Client: The target is a TRAM domain-containing protein from Methanosarcinaceae, possibly just one domain of it. Its sequence is: MSEVNESDRFECVVINVIDSLMWKGVVVEETRSGGRVYFGKVKPDNFNYGPGDILYLGVKKLPYGTEEMSAEVSLYDSEDRKLDWTFI

The binder is a 117-residue nanobody that starts as: QVQLQESGGGLVEAGGSLRLSCLGSGLDFDGNSVGWFRQAPGKEREFVASIQGFVGITNYADSVKGRFTISRDNAKNTVYLQMSSLKPEDTAVYYCAGKESVDSKVWGQGTQVTVSS

Which site are we discussing?

Consultant: A surface made mostly of strands, including target Tyr38, Leu62, Tyr64, Trp85 and Phe87, with loop residues such as target Trp23 and Ile88. Numbering is sequential along each chain, with no antibody scheme. All structures and outcomes here are computed, and none is confirmed by experiment. Each trial makes swaps in the incumbent, the best binder so far.

Client: Would you expect Phe29→Glu + Gln52→Phe to help the binder engage the target?

Consultant: No, it is predicted to hinder engagement. CDR1 trades an aromatic ring for a charge, and CDR2 gains a ring. Neither this variant nor the start has a reliable pose, so contacts cannot explain it.

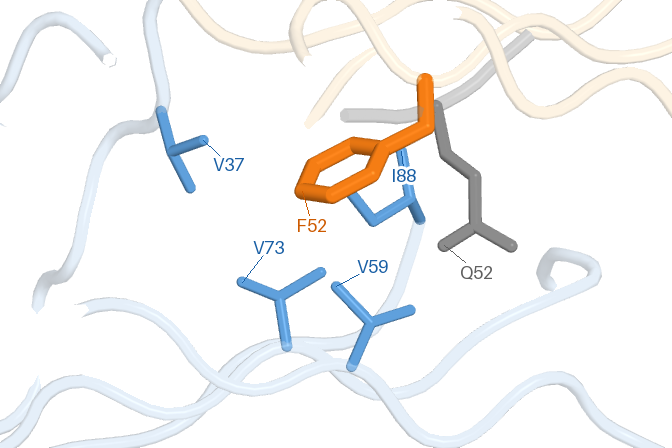
Gln52→Phe near target Val37, Val59, Val73 and Ile88, with the old binder overlaid on the new pose, the old side chain gray, the new orange and target residues blue. Each close-up shows one of several predicted models, with close polar atoms joined by dashes; a bond that most other predictions lack is treated as absent in the text.

Client: Does Ser33→Met + Gln52→Tyr + Lys99→Met reduce the binder's hold?

Consultant: Yes, the predicted hold is reduced. All three CDRs become more hydrophobic, but the placement stays uncertain, and no single swap can be blamed.

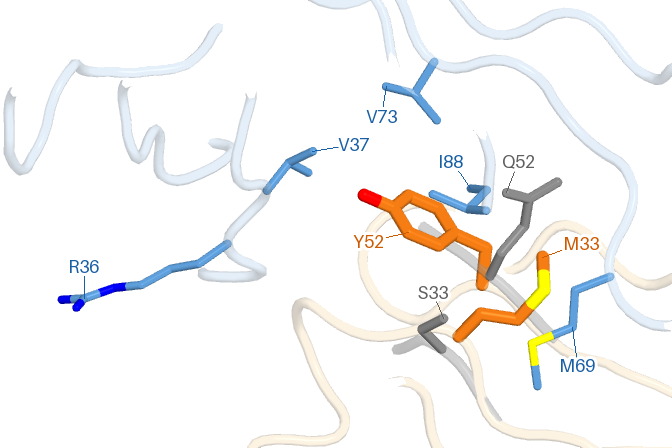
Gln52→Tyr + Ser33→Met near target Arg36, Val37, Met69, Val73 and Ile88, with the old binder overlaid.

Client: Does the Ser33→Val + Lys105→Ala variant retain less affinity than the incumbent?

Consultant: Yes, it is predicted to retain less. CDR1 loses a hydroxyl and CDR3 a positive charge, with no trustworthy pose to show what either does.

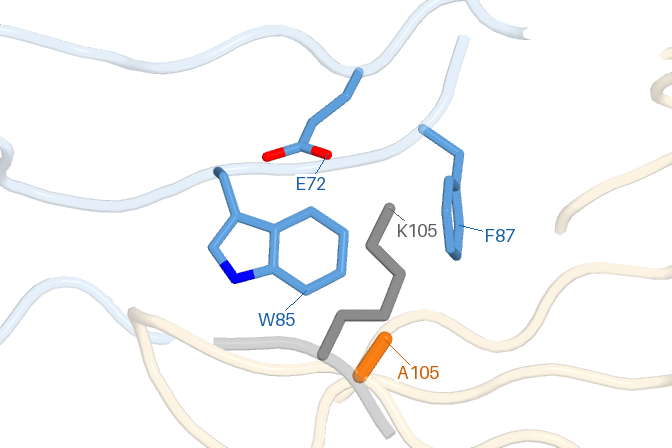
Lys105→Ala beside target Glu72, Trp85 and Phe87.

Client: In what direction, if any, would Asn59→Lys move binding?

Consultant: Predicted binding stays about level. The added charge in CDR2 leaves the pose unresolved, and the start remains the incumbent.

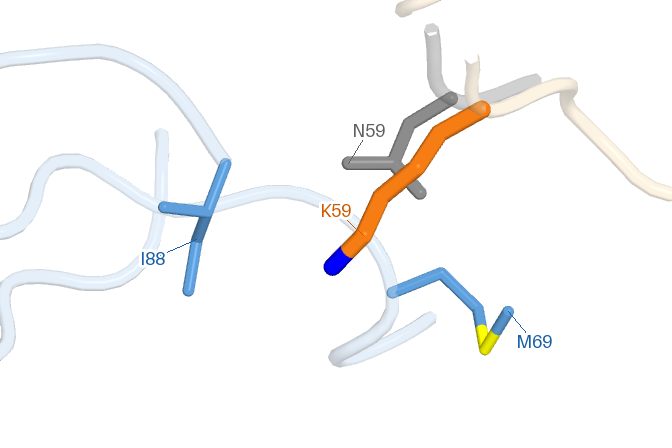
Asn59→Lys beside target Met69 and Ile88.

Client: After Ser33→Trp + Gly35→Ser + Ser101→Ala, is this a worse binder?

Consultant: Yes, it is modelled to bind worse. CDR1 gains bulk and CDR3 loses a hydroxyl, again without dependable contacts to interpret.

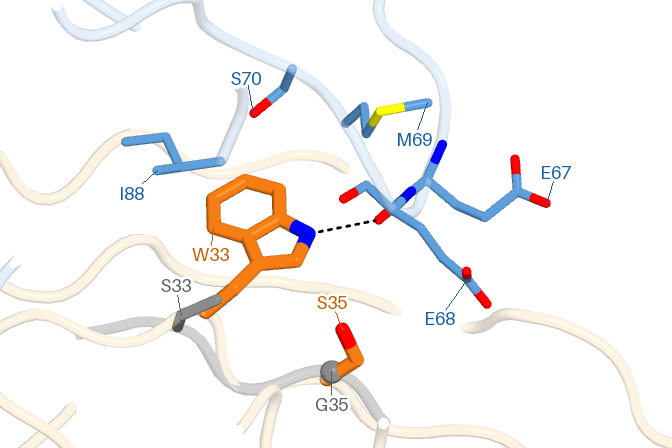
Ser33→Trp + Gly35→Ser near target Glu67, Met69, Ser70 and Ile88, with the old binder overlaid.

Client: Would you expect Val102→Lys to help engagement?

Consultant: Yes, the predicted gain is large, and this becomes the incumbent. A credible pose appears, with Lys102 in CDR3 lying against target Leu83 and making a backbone hydrogen bond to target Lys82. Lysine's long, unbranched stem may suit this spot better than valine, though the contacts don't establish a role for its charge.

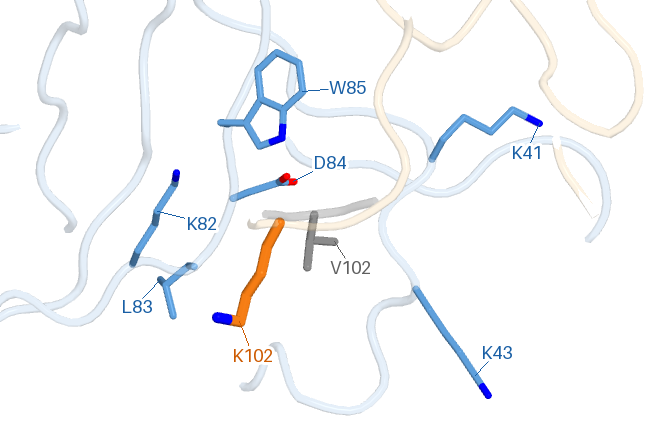
Val102→Lys among target Lys82, Leu83, Asp84 and Trp85.

Client: Does Val55→Ser loosen the hold?

Consultant: Yes, the computed hold is far weaker. Neither side chain at this CDR2 position keeps contact with the target. Elsewhere, despite some new contacts, binder framework residues Glu46 and Phe47 lose hydrogen bonds to the backbone of target Gly65 and Pro63, so the effect may be indirect.

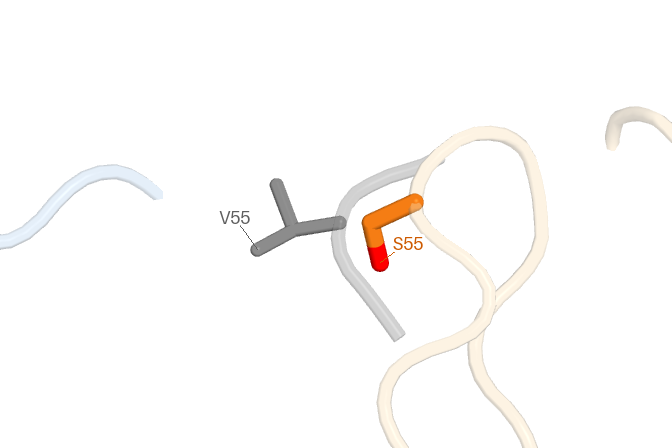
Val55→Ser, with no target residue near enough to draw.

Client: Does the Gly53→Pro variant retain less affinity?

Consultant: Yes, predicted affinity falls. Glycine has no stable contact here, whereas proline rests on target Tyr38, but binder Phe47 loses its packing against target Leu62. Stiffening CDR2 may buy a local contact at the expense of the wider fit.

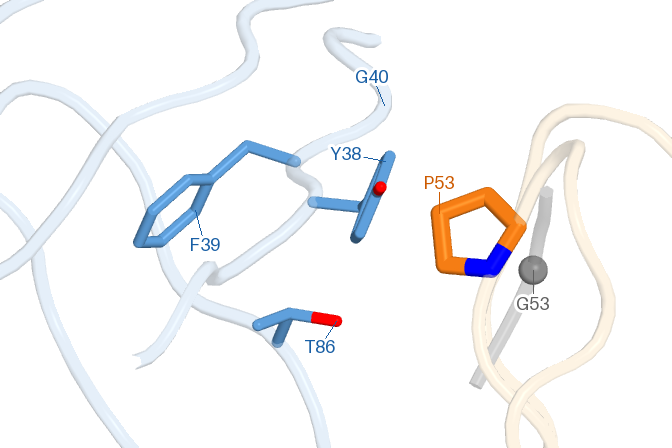
Gly53→Pro beside target Tyr38, Phe39, Gly40 and Thr86.

Client: Which way, if any, would Asp103→Asn move binding?

Consultant: Sharply downward, in the prediction. Both versions of this CDR3 residue only graze target Lys82 and Trp85. However, binder Ser33 loses its hydrogen bond to the backbone of target Phe87, and binder Gln52 comes off target Ile88. The shapes are similar, so the charge may matter, but the local contacts don't show how.

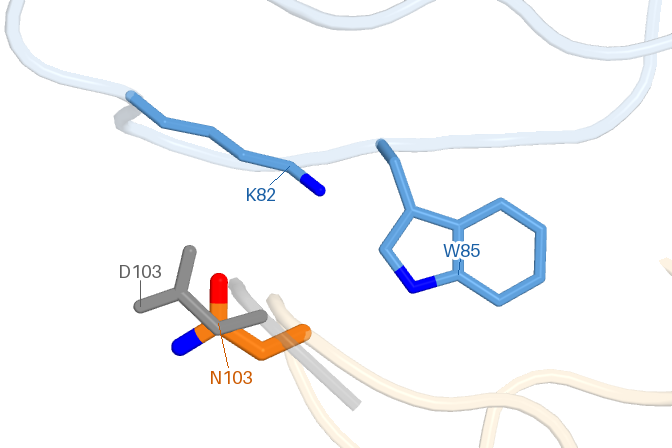
Asp103→Asn beside target Lys82 and Trp85.

Client: With Lys102→Ala + Asp103→Leu, is the binder worse than the incumbent?

Consultant: Yes, it is predicted to bind worse. Leu103 takes over contact with target Lys82 and Leu83, while Ala102 meets target Lys43, Pro44 and Asp84 and bonds to the backbone of target Trp85. The new packing may not repay the loss of two charged side chains. Lys102 and Asp103 stay.

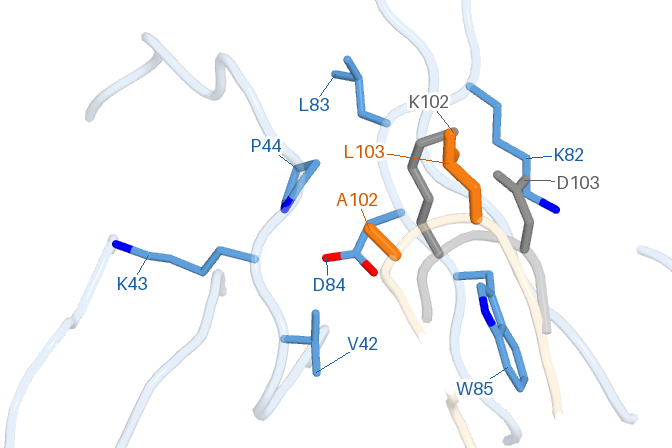
Lys102→Ala + Asp103→Leu among target Lys43, Pro44 and Lys82 through Trp85.

Client: Would you expect Gly31→Tyr + Gly53→Pro to help?

Consultant: Yes, predicted engagement improves, and both swaps join Lys102 in the incumbent. Gly31 in CDR1 only brushes the surface, whereas Tyr31 packs against target Trp23 and makes a backbone hydrogen bond to target Tyr38, on which binder Pro53 also rests. Since proline alone is unfavorable, tyrosine appears to make the difference, though it may need proline alongside it.

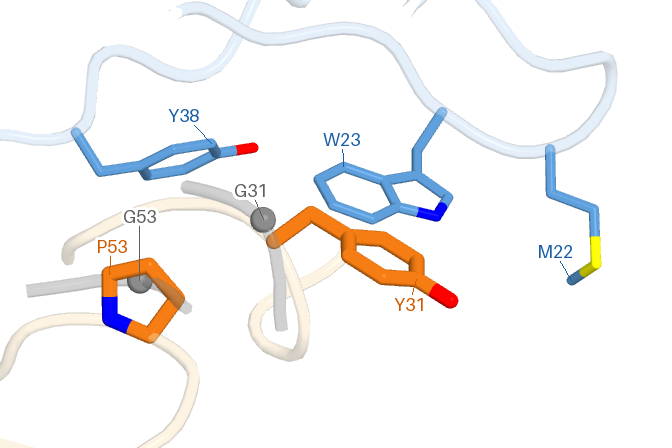
Gly31→Tyr + Gly53→Pro beside target Met22, Trp23 and Tyr38.

Client: Does Tyr31→Phe + Ser33→Asn + Glu100→Asp reduce the hold?

Consultant: Yes, the predicted hold drops greatly, and the pose becomes unreliable. In the incumbent, Ser33 hydrogen-bonds to target Thr86 and the backbone of target Phe87, where asparagine may be too large. But binder position 31 also loses a hydroxyl and position 100 shortens, so the cause is unresolved.

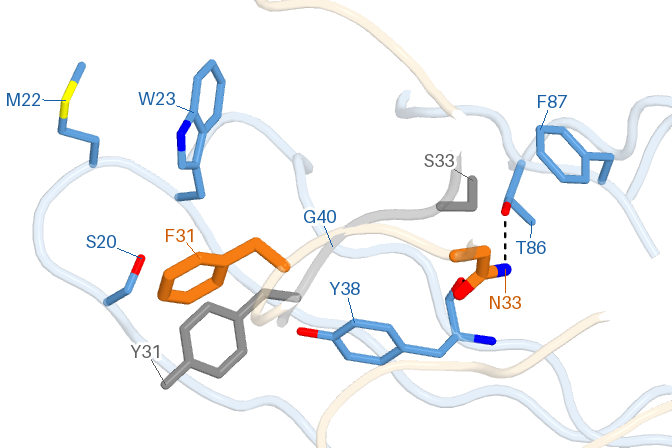
Ser33→Asn + Tyr31→Phe near target Trp23, Tyr38, Thr86 and Phe87.

Client: Does the Glu100→Trp variant retain less affinity?

Consultant: Yes, it is computed to retain less. The CDR3 glutamate lightly touches target Val42 and Lys43, while tryptophan finds no lasting partner. Binder Ser50 also loses its bond to target Ile88. An acid near lysine plausibly suits this edge better than an unburied ring.

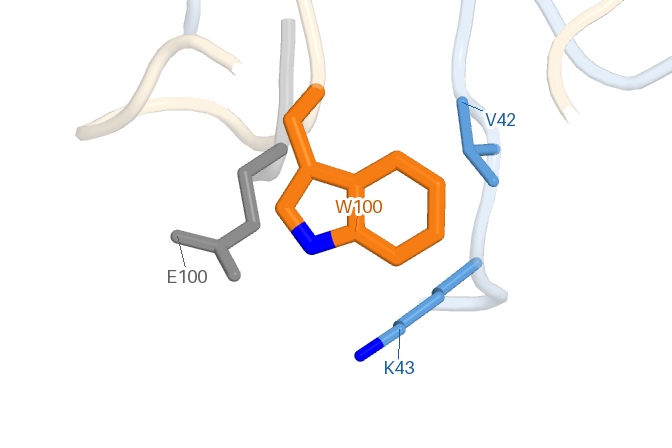
Glu100→Trp beside target Val42 and Lys43.

Client: In what direction, if any, would Gly35→Thr + Phe54→Ile move binding?

Consultant: Far downward, as modelled. Phe54 in CDR2 spans target Trp23 and Tyr38, but isoleucine reaches only the former. Thr35 in CDR1 presses on target Phe87, which glycine hardly touches, and binder Ser33 loses its bond to target Thr86. Lost aromatic contact, crowding or both could be responsible.

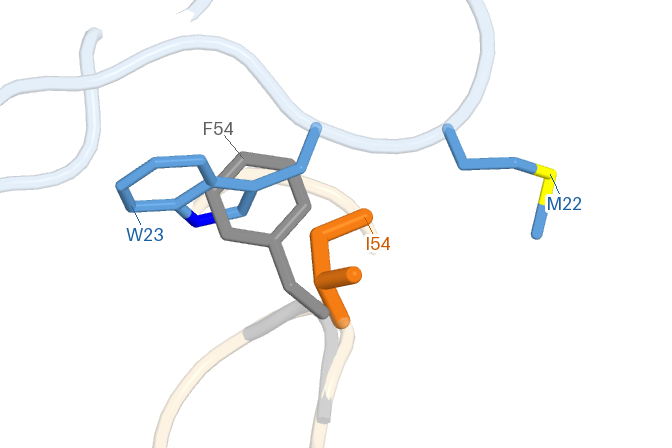
Phe54→Ile near target Met22 and Trp23, with the old binder overlaid.

Client: After Asp28→Ile, is this a worse binder?

Consultant: No, predicted binding is about the same, so the incumbent stays. Neither residue at this CDR1 position steadily contacts the target. Binder Leu27 leaves target Val42 and binder Tyr31 loses its backbone bond to target Tyr38, suggesting those contacts are dispensable.

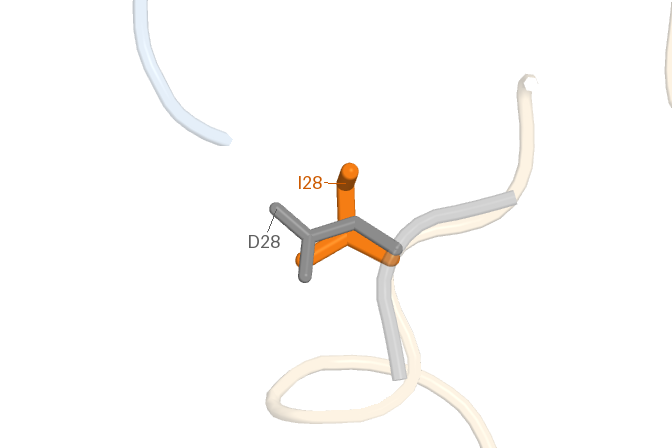
Asp28→Ile, with no target residue within drawing range.

Client: Would you expect Tyr31→Val + Ser50→Met to help engagement?

Consultant: No, it is predicted to hinder it severely. Val31 still meets target Trp23, with a smaller side chain. Met50 in CDR2 lies against target Phe87 and Ile88 but cannot donate serine's hydrogen bond to the latter's backbone. Binder Ser33 and Glu46 also lose hydrogen bonds. Either swap could account for the drop.

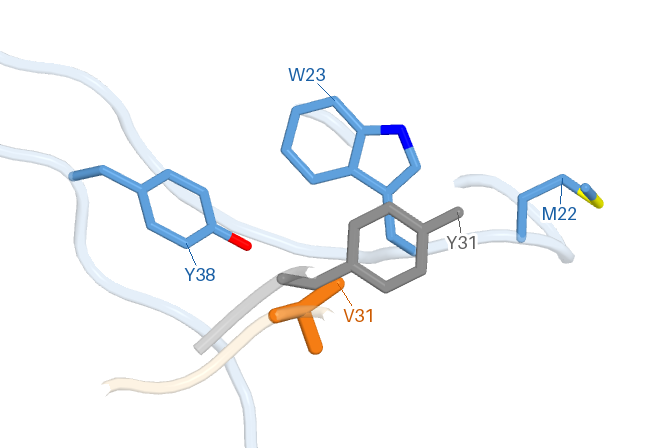
Tyr31→Val beside target Met22, Trp23 and Tyr38.

Client: Does Asn59→Asp weaken the hold?

Consultant: Yes, the modelled hold is much weaker. Binder Asn59 packs against target Ile88 and hydrogen-bonds to its backbone, while aspartate scarcely reaches it. The likely reason is that an amide can donate a hydrogen bond and a carboxylate cannot. Lysine's earlier neutral result comes from a binder with no settled pose, so it says little about this bond.

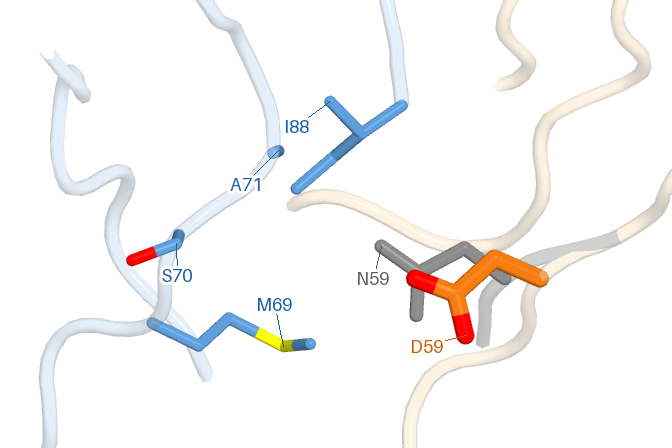
Asn59→Asp beside target Met69, Ser70, Ala71 and Ile88.

Client: Does the Asn32→Leu + Ser50→Trp variant retain less affinity?

Consultant: Yes, far less is predicted. Leu32 loses asparagine's faint contact with target Gly40 through Val42. Trp50 packs against target Trp85 and Phe87 and bonds to target Thr86 instead of Ile88. The pose shifts, and binder Tyr31 leaves target Trp23. The large ring may force that move, though the trial doesn't isolate it.

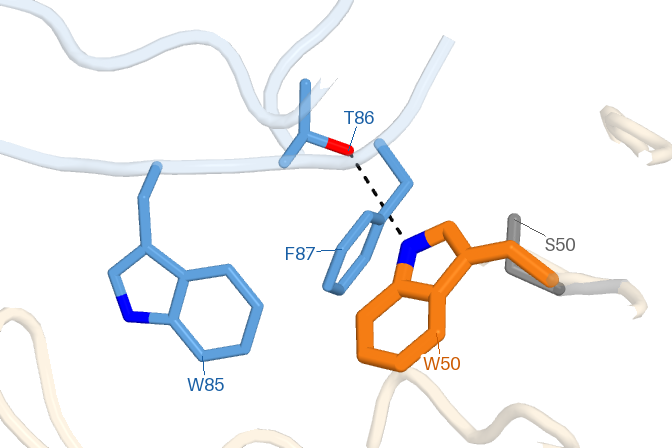
Ser50→Trp near target Trp85, Thr86 and Phe87, with the old binder overlaid.

Client: Which way, if any, would Asp28→Ile + Asp30→Arg + Val55→Ser move binding?

Consultant: Upward, by prediction, making this the incumbent. None of these positions steadily touches the target before or after. Binder Asn59 gains a bond to the backbone of target Ser70, while binder Tyr31 and Ser104 lose backbone bonds, so contacts don't readily explain the gain. Ile28 alone is neutral, and Ser55 alone is very unfavorable in an earlier incumbent. Arg30 or the altered charge of CDR1 may contribute, but so may the combination.

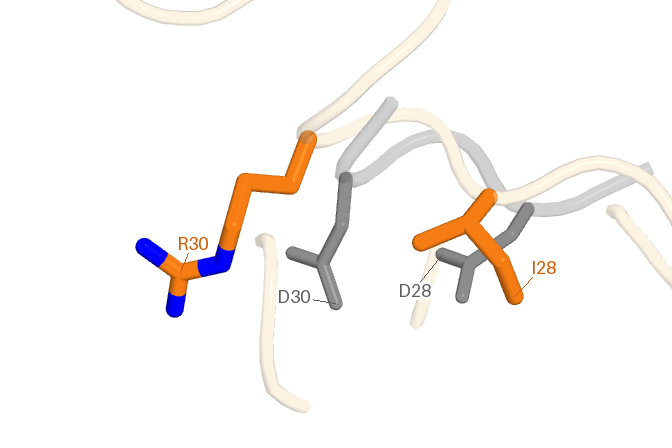
Asp28→Ile + Asp30→Arg, with no target residue close enough to show.

Client: Which design comes out best overall?

Consultant: The one carrying Asp28→Ile + Asp30→Arg + Gly31→Tyr + Gly53→Pro + Val55→Ser + Val102→Lys. It has a confidently modelled interface and far better predicted binding than the start. Its sequence is: QVQLQESGGGLVEAGGSLRLSCLGSGLIFRYNSVGWFRQAPGKEREFVASIQPFSGITNYADSVKGRFTISRDNAKNTVYLQMSSLKPEDTAVYYCAGKESKDSKVWGQGTQVTVSS

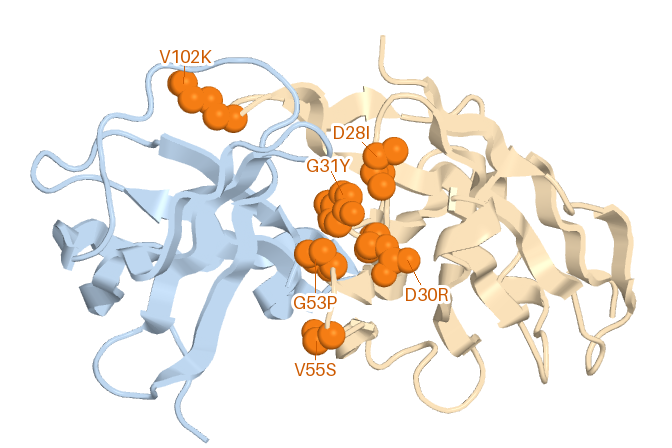
The whole final complex, with the target pale blue, the binder pale orange and side chains that differ from the start as orange spheres.

Client: So what does this target want from a binder?

Consultant: The predictions favor aromatic packing combined with compact hydrogen-bonding residues. Binder Tyr31, Pro53 and Phe54 cover target Trp23 and Tyr38. Binder Ser33, Ser50 and Asn59 bond to the target's Thr86 to Ile88 stretch, largely through its backbone, where small donors appear to fit best.

In CDR3, Lys102 gives the clearest single gain and ends up against target Leu83 and Asp84. Binder Lys99 and Lys105 form salt bridges with target Asp84 and Glu72 respectively, and both lie against target Trp85. The framework takes part too, though no trial probes it: binder Phe37 and Phe47 cover target Leu62, while binder Glu46, Ala61 and Asp62 meet target Tyr64.

The predictions also favor keeping the binder's acidic Glu100 and Asp103, despite their light contacts. They disfavor an acid at binder position 59 and, on the weaker evidence of combined swaps, extra bulk at 33, 35 or 50 and loss of the rings at 31 or 54.